# Substitutions in a minibinder against the small subunit of molybdopterin converting factor

The target is the small subunit of molybdopterin converting factor from Nitrososphaerota. The site spans several strands, their neighbouring loops and a short stretch of helix.

Target sequence: MKCHIDLLEMALTVNFYSSYLRRAAGGETIRLEESPRTVRELLDLLAAKLGKSFEELVYDPRQKTLKRAIVLLVNGHSIKMLKGLDTPLHPDDNVSIDTVEVIEVVGGG

Starting minibinder, 91 residues: MSEKEKEEAEDLMMVFNYLYGLFNKLVDEFKTDPKFAKMSKKEKEKYIKRLENMAKSLKQMAELLRKTSDSSFIDPNLDEYLDKKIKELKQ

This is the structural model for those sequences.
């Protein structure tokens, strides 16, 4: 009997931990067949797929800015310790996105 | 220190505190939640690697915070603690 290799195991995985983000994403995990090359490209793709809820909570696609309360990990590494939005991605990567709800800074300087 | 530099330091401390809490939660869940017992050896190794990477980020963030904010509240034994927790997962 011949074994089949499941090529879909190469898909990029995006995990959402916060209940707010999971509602916006429609679940805990999204598996992407697209191959965004950077975190920025991934966020643009997610904004297009998930719409205004994602844009309001996570990422402004016009300004290309991540909301302050968002923690984004690539294979467990914080992008703050990598190249930020320019951090390279590979098809088999695991991305995690969460929000720090306890501390939210409103306006003002 | 400028207002921008203060905000950057606050953001890093916020991420560090979040990530430290998340790391401890995920280590505990890996040890106790039955879903991890059902994972393949390959899946477990990938998951542990993600926790190792998270620990590396925590160590890097701590180093930066100690240099830039005069914060003495970060545990001086953080690296040893994180290494111990990862070692426990590999037993």
């Amino acid at each position: 009997m011949k074994c089949h290799i499941d090529l879909l195991e190469m898909a990029l995985t995006v995990n959402f931990y916060s209940s707010y983000l999971r509602r916006a994403a429609g679940g805990e995990t999204i598996r992407l067949e697209e191959s965004p090359r950077t975190v920025r490209e991934l966020l643009d793709l997610l904004a297009a797929k998930l719409g205004k809820s994602f844009e309001e909570l996570v990422y402004d696609p016009r300004q290309k800015t991540l909301k302050r309360a968002i923690v984004l990990l690539v294979n467990g590494h914080s992008i703050k310790m990598l190249k930020g939005l320019d951090t390279p991605l590979h098809p088999d990567d695991n991305v995690s996105i969460d929000t720090v709800e306890v501390i939210e800074v409103v306006g003002g300087g | 220190m400028s207002e921008k530099e203060k905000e950057e330091a606050e953001d890093l401390m916020m991420v560090f505190n979040y990530l430290y809490g998340l790391f401890n939660k995920l280590v505990d869940e890996f040890k106790t939640d039955p879903k991890f017992a059902k994972m393949s050896k390959k899946e477990k190794e990938k998951y542990i690697k993600r926790l190792e990477n998270m620990a590396k980020s925590l160590k890097q963030m701590a180093e930066l915070l100690r240099k830039t904010s005069d914060s003495s509240f970060i545990d001086p034994n953080l690296d040893e603690y994180l290494d111990k927790k990862i070692k426990e997962l590999k037993q």

All structures and effects described here are computational predictions, and real binding may differ.

The binder's first helix lies across target R68, V71, L73, K80, D98 and V100, while its third helix follows target N75 to M81. Each round modifies the parent sequence, meaning the best design so far.

## Round 1: R50L and M61L

The predicted grip of the R50L/M61L variant on the target loosens sharply. In the parent's third helix, R50 rests against target N75 and N94, and M61 against target M81. Leucine may suit the polar asparagines poorly, but the variant cannot be placed reliably and neither substitution is isolated.

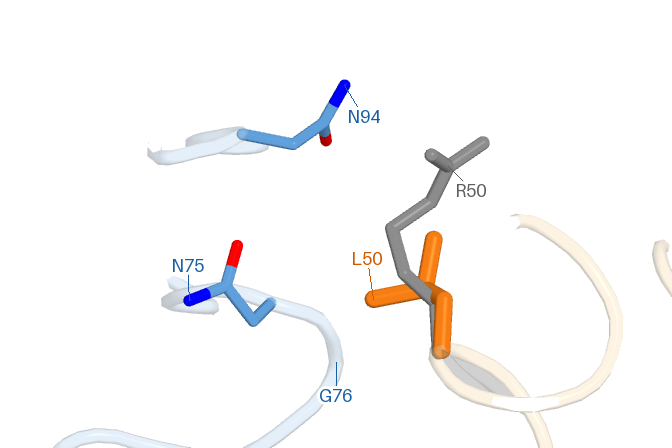
R50L overlaid on the parent's pose near target N75, G76 and N94, with the old side chain gray, the new one orange and target residues blue. These views use one predicted model apiece and draw its polar contacts as dashes; the description keeps to bonds found in a majority of the models.

## Round 2: R50S and S57Y

For binding to the target, R50S with S57Y is predicted to be highly detrimental. Binder S57 hydrogen-bonds to the backbone of target S78, where a tyrosine may not fit, and serine at 50 lacks arginine's reach. No dependable pose emerges to test either idea.

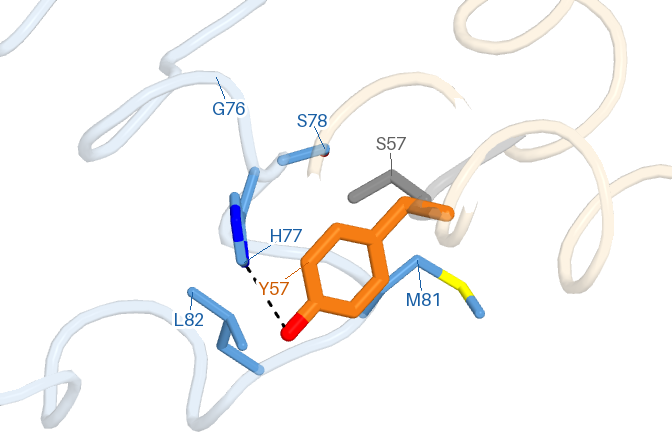
S57Y beside target G76, H77, S78 and M81.

## Round 3: V15E and L22Y

Predicted affinity for the V15E/L22Y variant goes up. In the first helix, E15 keeps valine's contacts with target V71 and K80, adding a hydrogen bond to S78 and a salt bridge to K80. Binder L22 only grazes target L73, whereas Y22 lies against it and hydrogen-bonds to target Y17. Either substitution may help by engaging polar groups around the hydrophobic patch, and both enter the parent sequence.

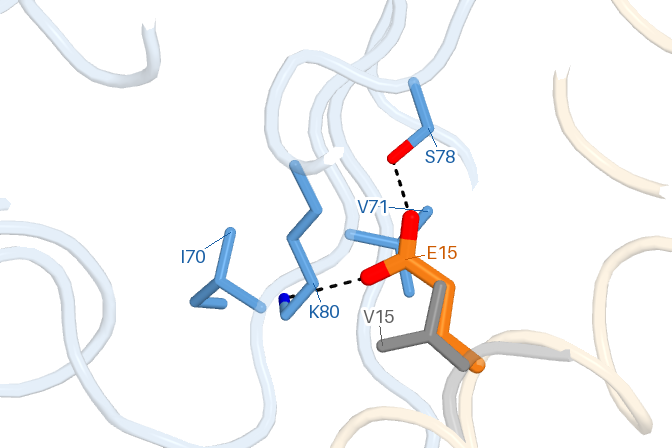
V15E among target I70, V71, S78 and K80.

## Round 4: E15W and R50Q

Under E15W and R50Q, the interface is expected to become much weaker. Binder W15 touches target R68, V71 and K80 but gives up glutamate's hydrogen bond and salt bridge, a plausible cost. Binder Q50 retains contact with target N75 and reaches N94. Elsewhere, binder E7 and K56 lose their packing with target R68 and H77, respectively.

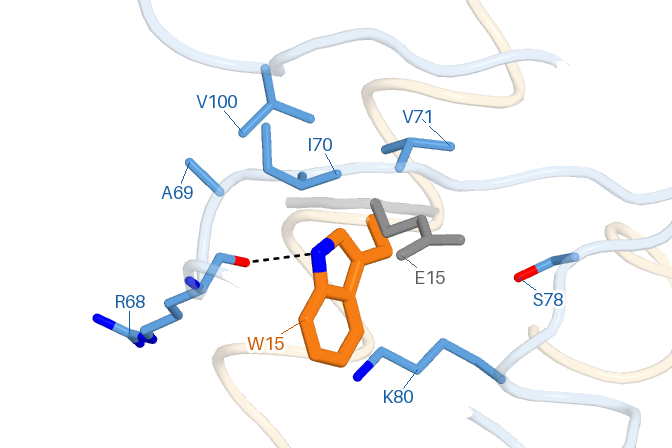
E15W with target R68, V71, S78 and K80.

## Round 5: Y18A and S57H

The Y18A/S57H variant, set against the parent sequence, is a far weaker predicted binder, with no reliable placement. Alanine removes a first-helix ring that covers target V71, D98 and V100 and hydrogen-bonds to D98. Histidine may also crowd the backbone of target S78.

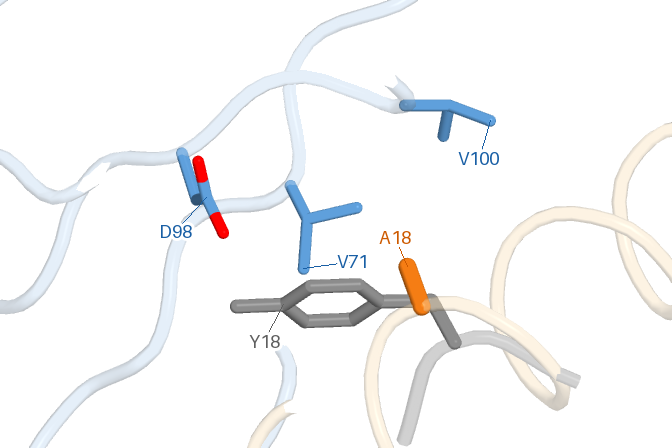
Y18A facing target V71, D98 and V100.

## Round 6: D11G and L19V

The modelled grip of the D11G/L19V variant loosens. Glycine removes a salt bridge to target R68 and may destabilise the first helix, while the shorter valine scarcely reaches target L73, leucine's packing partner. The backbone hydrogen bond between binder M54 and target G76 also disappears.

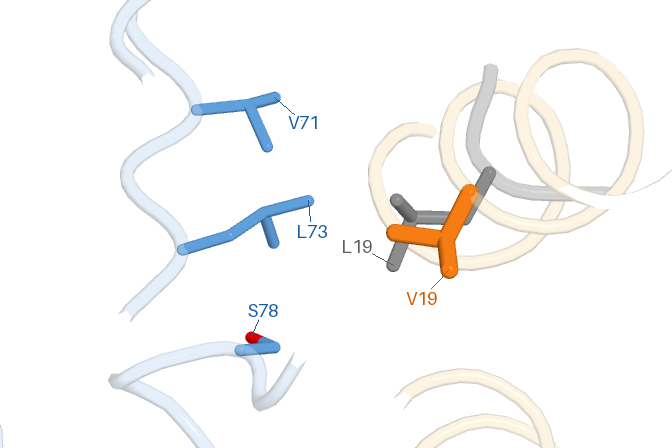
L19V near target V71, L73 and S78.

## Round 7: L19M and N53Q

For predicted binding, L19M with N53Q is strongly detrimental. Binder M19 keeps contact with target L73 and adds S78. In the third helix, Q53 still meets target G76 and H77 but loses asparagine's hydrogen bond to the N75 backbone, suggesting that the amide's reach matters, although methionine may share responsibility.

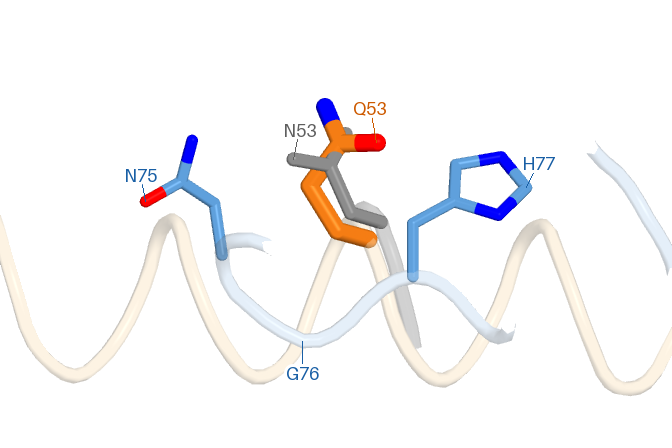
N53Q alongside target N75, G76 and H77.

## Round 8: L19P and R50K

Predicted affinity for the L19P/R50K variant drops steeply, and its position on the target is uncertain. Proline probably disrupts the first helix where L19 meets target L73. Lysine preserves the charge beside target N75, but its own effect cannot be separated.

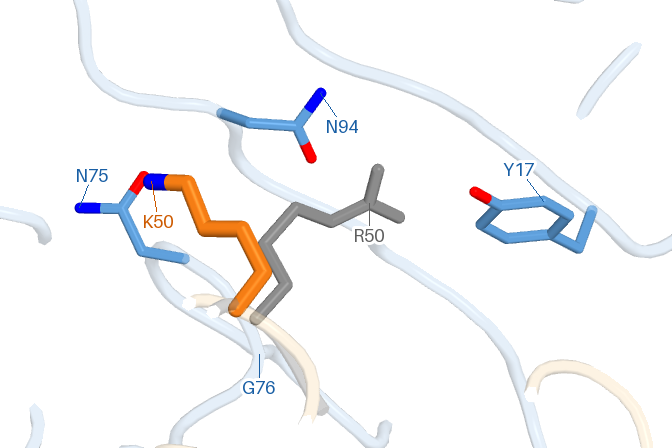
R50K overlaid on the parent's pose near target Y17, N75, G76 and N94.

## Round 9: L19A and S57A

With L19A and S57A, the interface is expected to weaken greatly. The alanines remove both the bulk that meets target L73 and the hydroxyl available to the backbone of target S78. Either loss could matter, but no trustworthy pose is obtained.

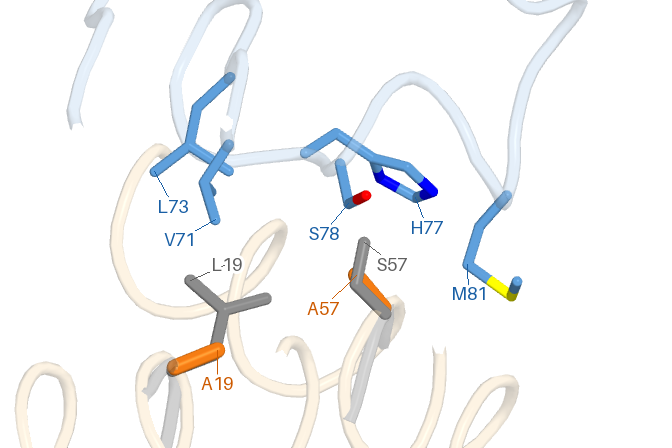
S57A and L19A overlaid on the parent's pose near target V71, L73, S78 and M81.

## Round 10: Y18F and Y22K

Compared with the parent sequence, the Y18F/Y22K variant is a stronger predicted binder. Binder F18 loses the hydrogen bond to target D98 but keeps the ring's packing and adds T99. Binder K22 trades tyrosine's contacts with target Y17 and L73 for a salt bridge to D98, and binder L19 gains contact with target V71.

The substitutions may be complementary, with lysine taking over as the carboxylate's polar partner. Both join the parent sequence.

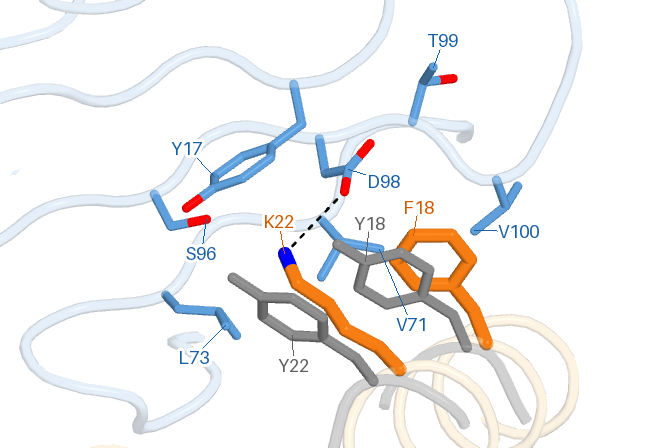
Y18F and Y22K with target Y17, V71, L73, D98, T99 and V100.

## Round 11: F18V and R50Q

The F18V/R50Q variant's predicted hold on the target loosens. Binder V18 retains target V71 and V100 but no longer reaches D98 or T99, and binder L19 parts from target V71. Since Q50 keeps arginine's partners, the missing ring is the likelier cause.

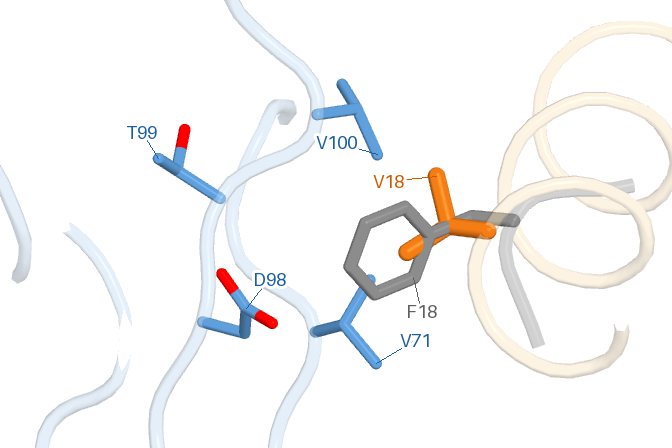
F18V opposite target V71, D98, T99 and V100.

## Round 12: E7S and M61V

E7S with M61V is computed to be detrimental to binding. Early in the first helix, serine forfeits E7's salt bridge to target R68, which may explain the decline. Binder V61 still touches target M81, while binder L19 loses contact with target V71.

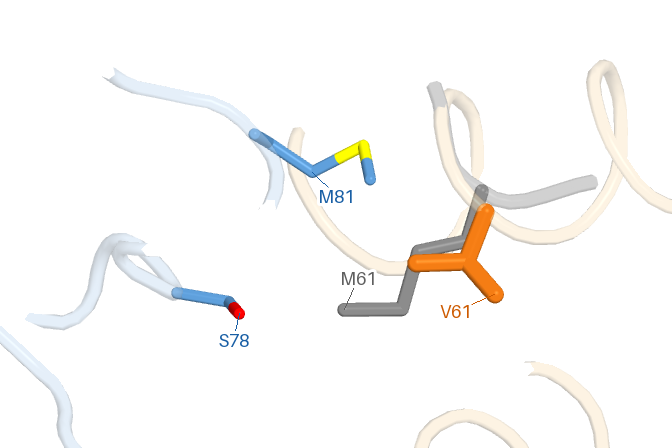
M61V near target S78 and M81.

## Round 13: E10Q and M14Q

Predicted affinity for the E10Q/M14Q variant stays about the same. Binder E10 only brushes target R68, so little seems lost when Q10 has no stable partner. Binder Q14 meets target V100 as methionine does. Neither substitution is carried forward.

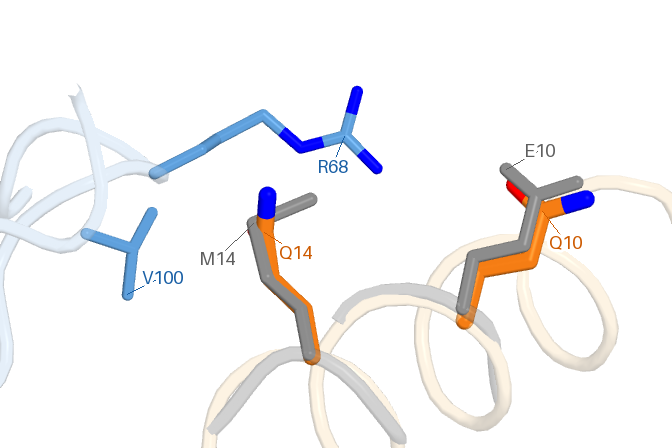
M14Q and E10Q with target R68 and V100.

## Round 14: E7F and L19F

Under E7F and L19F, the modelled interface becomes much weaker. Binder F7 touches target R68 but cannot form glutamate's salt bridge. Binder F19 retains leucine's partners, target V71 and L73. Its bulk may fit poorly, though the contacts alone do not explain so large a decline.

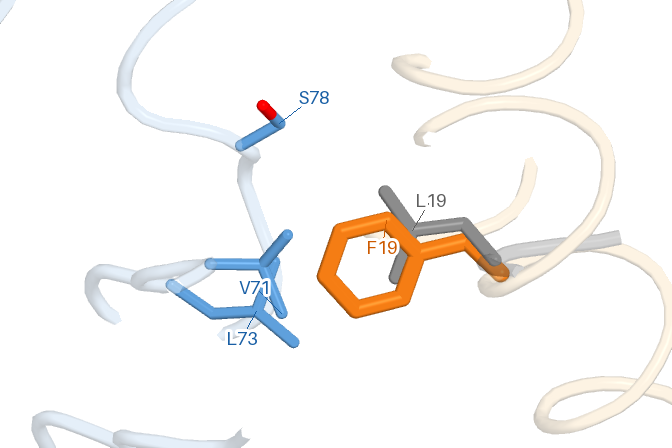
L19F beside target V71, L73 and S78.

## Round 15: K22V and R50T

The K22V/R50T variant is a weaker predicted binder than the parent sequence. Valine abandons the salt bridge to target D98, and threonine only skims target N75 and G76, where arginine lies against N75 and N94. Both seem too short for these sites. The salt bridge from binder E7 to target R68 also breaks.

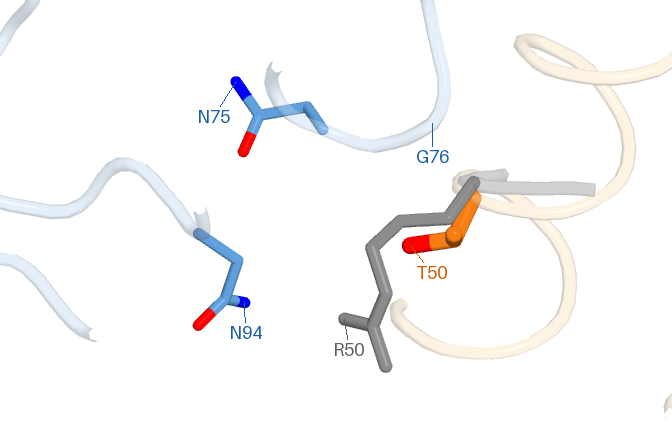
R50T near target N75, G76 and N94.

## Round 16: E7D and Q60E

The predicted grip of the E7D/Q60E variant neither tightens nor loosens appreciably, and the parent sequence stands. Binder E60 touches target M81 as glutamine does. Binder D7 hardly reaches target R68, so this salt bridge appears dispensable here, perhaps because negative charge remains nearby or because E60 compensates.

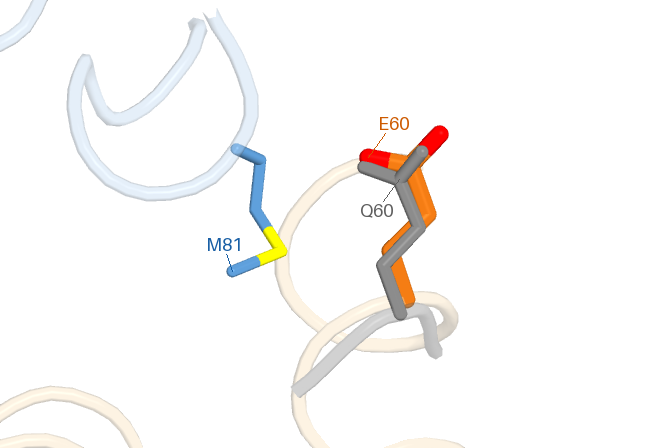
Q60E next to target M81.

## Round 17: L12E and E15D

For binding, L12E with E15D is predicted to be detrimental. Binder D15 keeps the salt bridge to target K80 but loses the packing against V71 and K80 and the hydrogen bond to S78, suggesting that length matters alongside charge. Binder E12 also loses leucine's faint contacts with target K80 and M81.

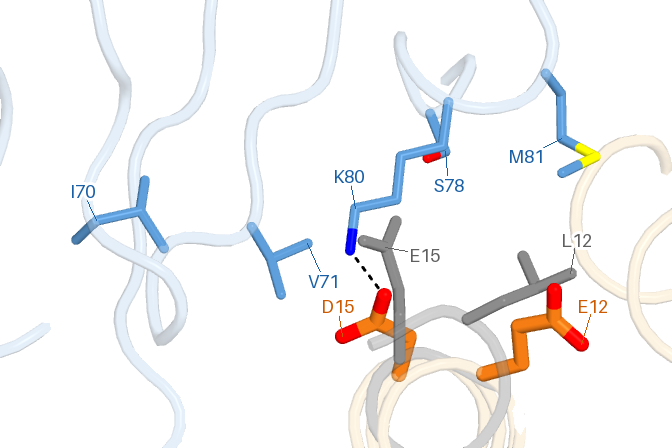
E15D and L12E with target V71, S78, K80 and M81.

## V15E, Y18F and L22K together

The best design comes from round 10. It differs from the start by V15E, Y18F and L22K, and is predicted to bind far better, with a confidently modelled interface.

Final sequence: MSEKEKEEAEDLMMEFNFLYGKFNKLVDEFKTDPKFAKMSKKEKEKYIKRLENMAKSLKQMAELLRKTSDSSFIDPNLDEYLDKKIKELKQ

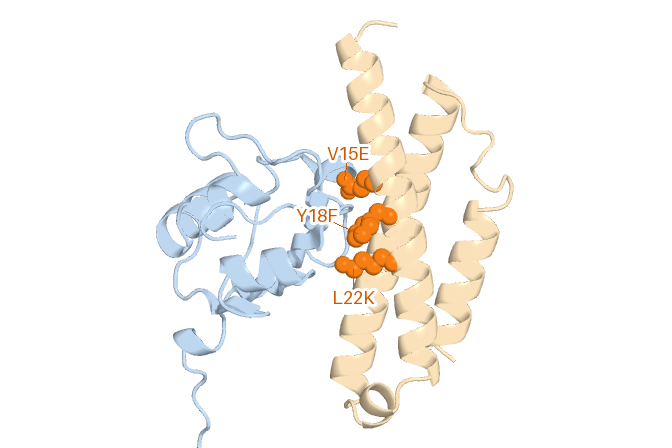
The whole complex, with the target pale blue, the binder pale orange and the V15E, Y18F and L22K side chains as orange spheres.

Because every round pairs substitutions, preferences at single positions remain inferences. On the binder's first helix, the predictions favour a hydrophobic centre, with phenylalanine at 18 and leucine at 19 covering target V71, L73 and V100. Around it they favour complementary charges: glutamate at 15 for target K80 and S78, lysine at 22 for target D98, and acidic residues at 7 and 11 near target R68.

On the third helix, they favour retaining R50 against target N75 and N94, the compact polar N53 and S57 for hydrogen bonds to the target's loop backbone, and M61 against target M81. Binder positions 10, 14 and 60 tolerate the polar replacements tried. The predictions disfavour variants that remove the ring at 18, replace leucine at 19, shorten or neutralise glutamate at 15, or enlarge the side chains at 53 and 57.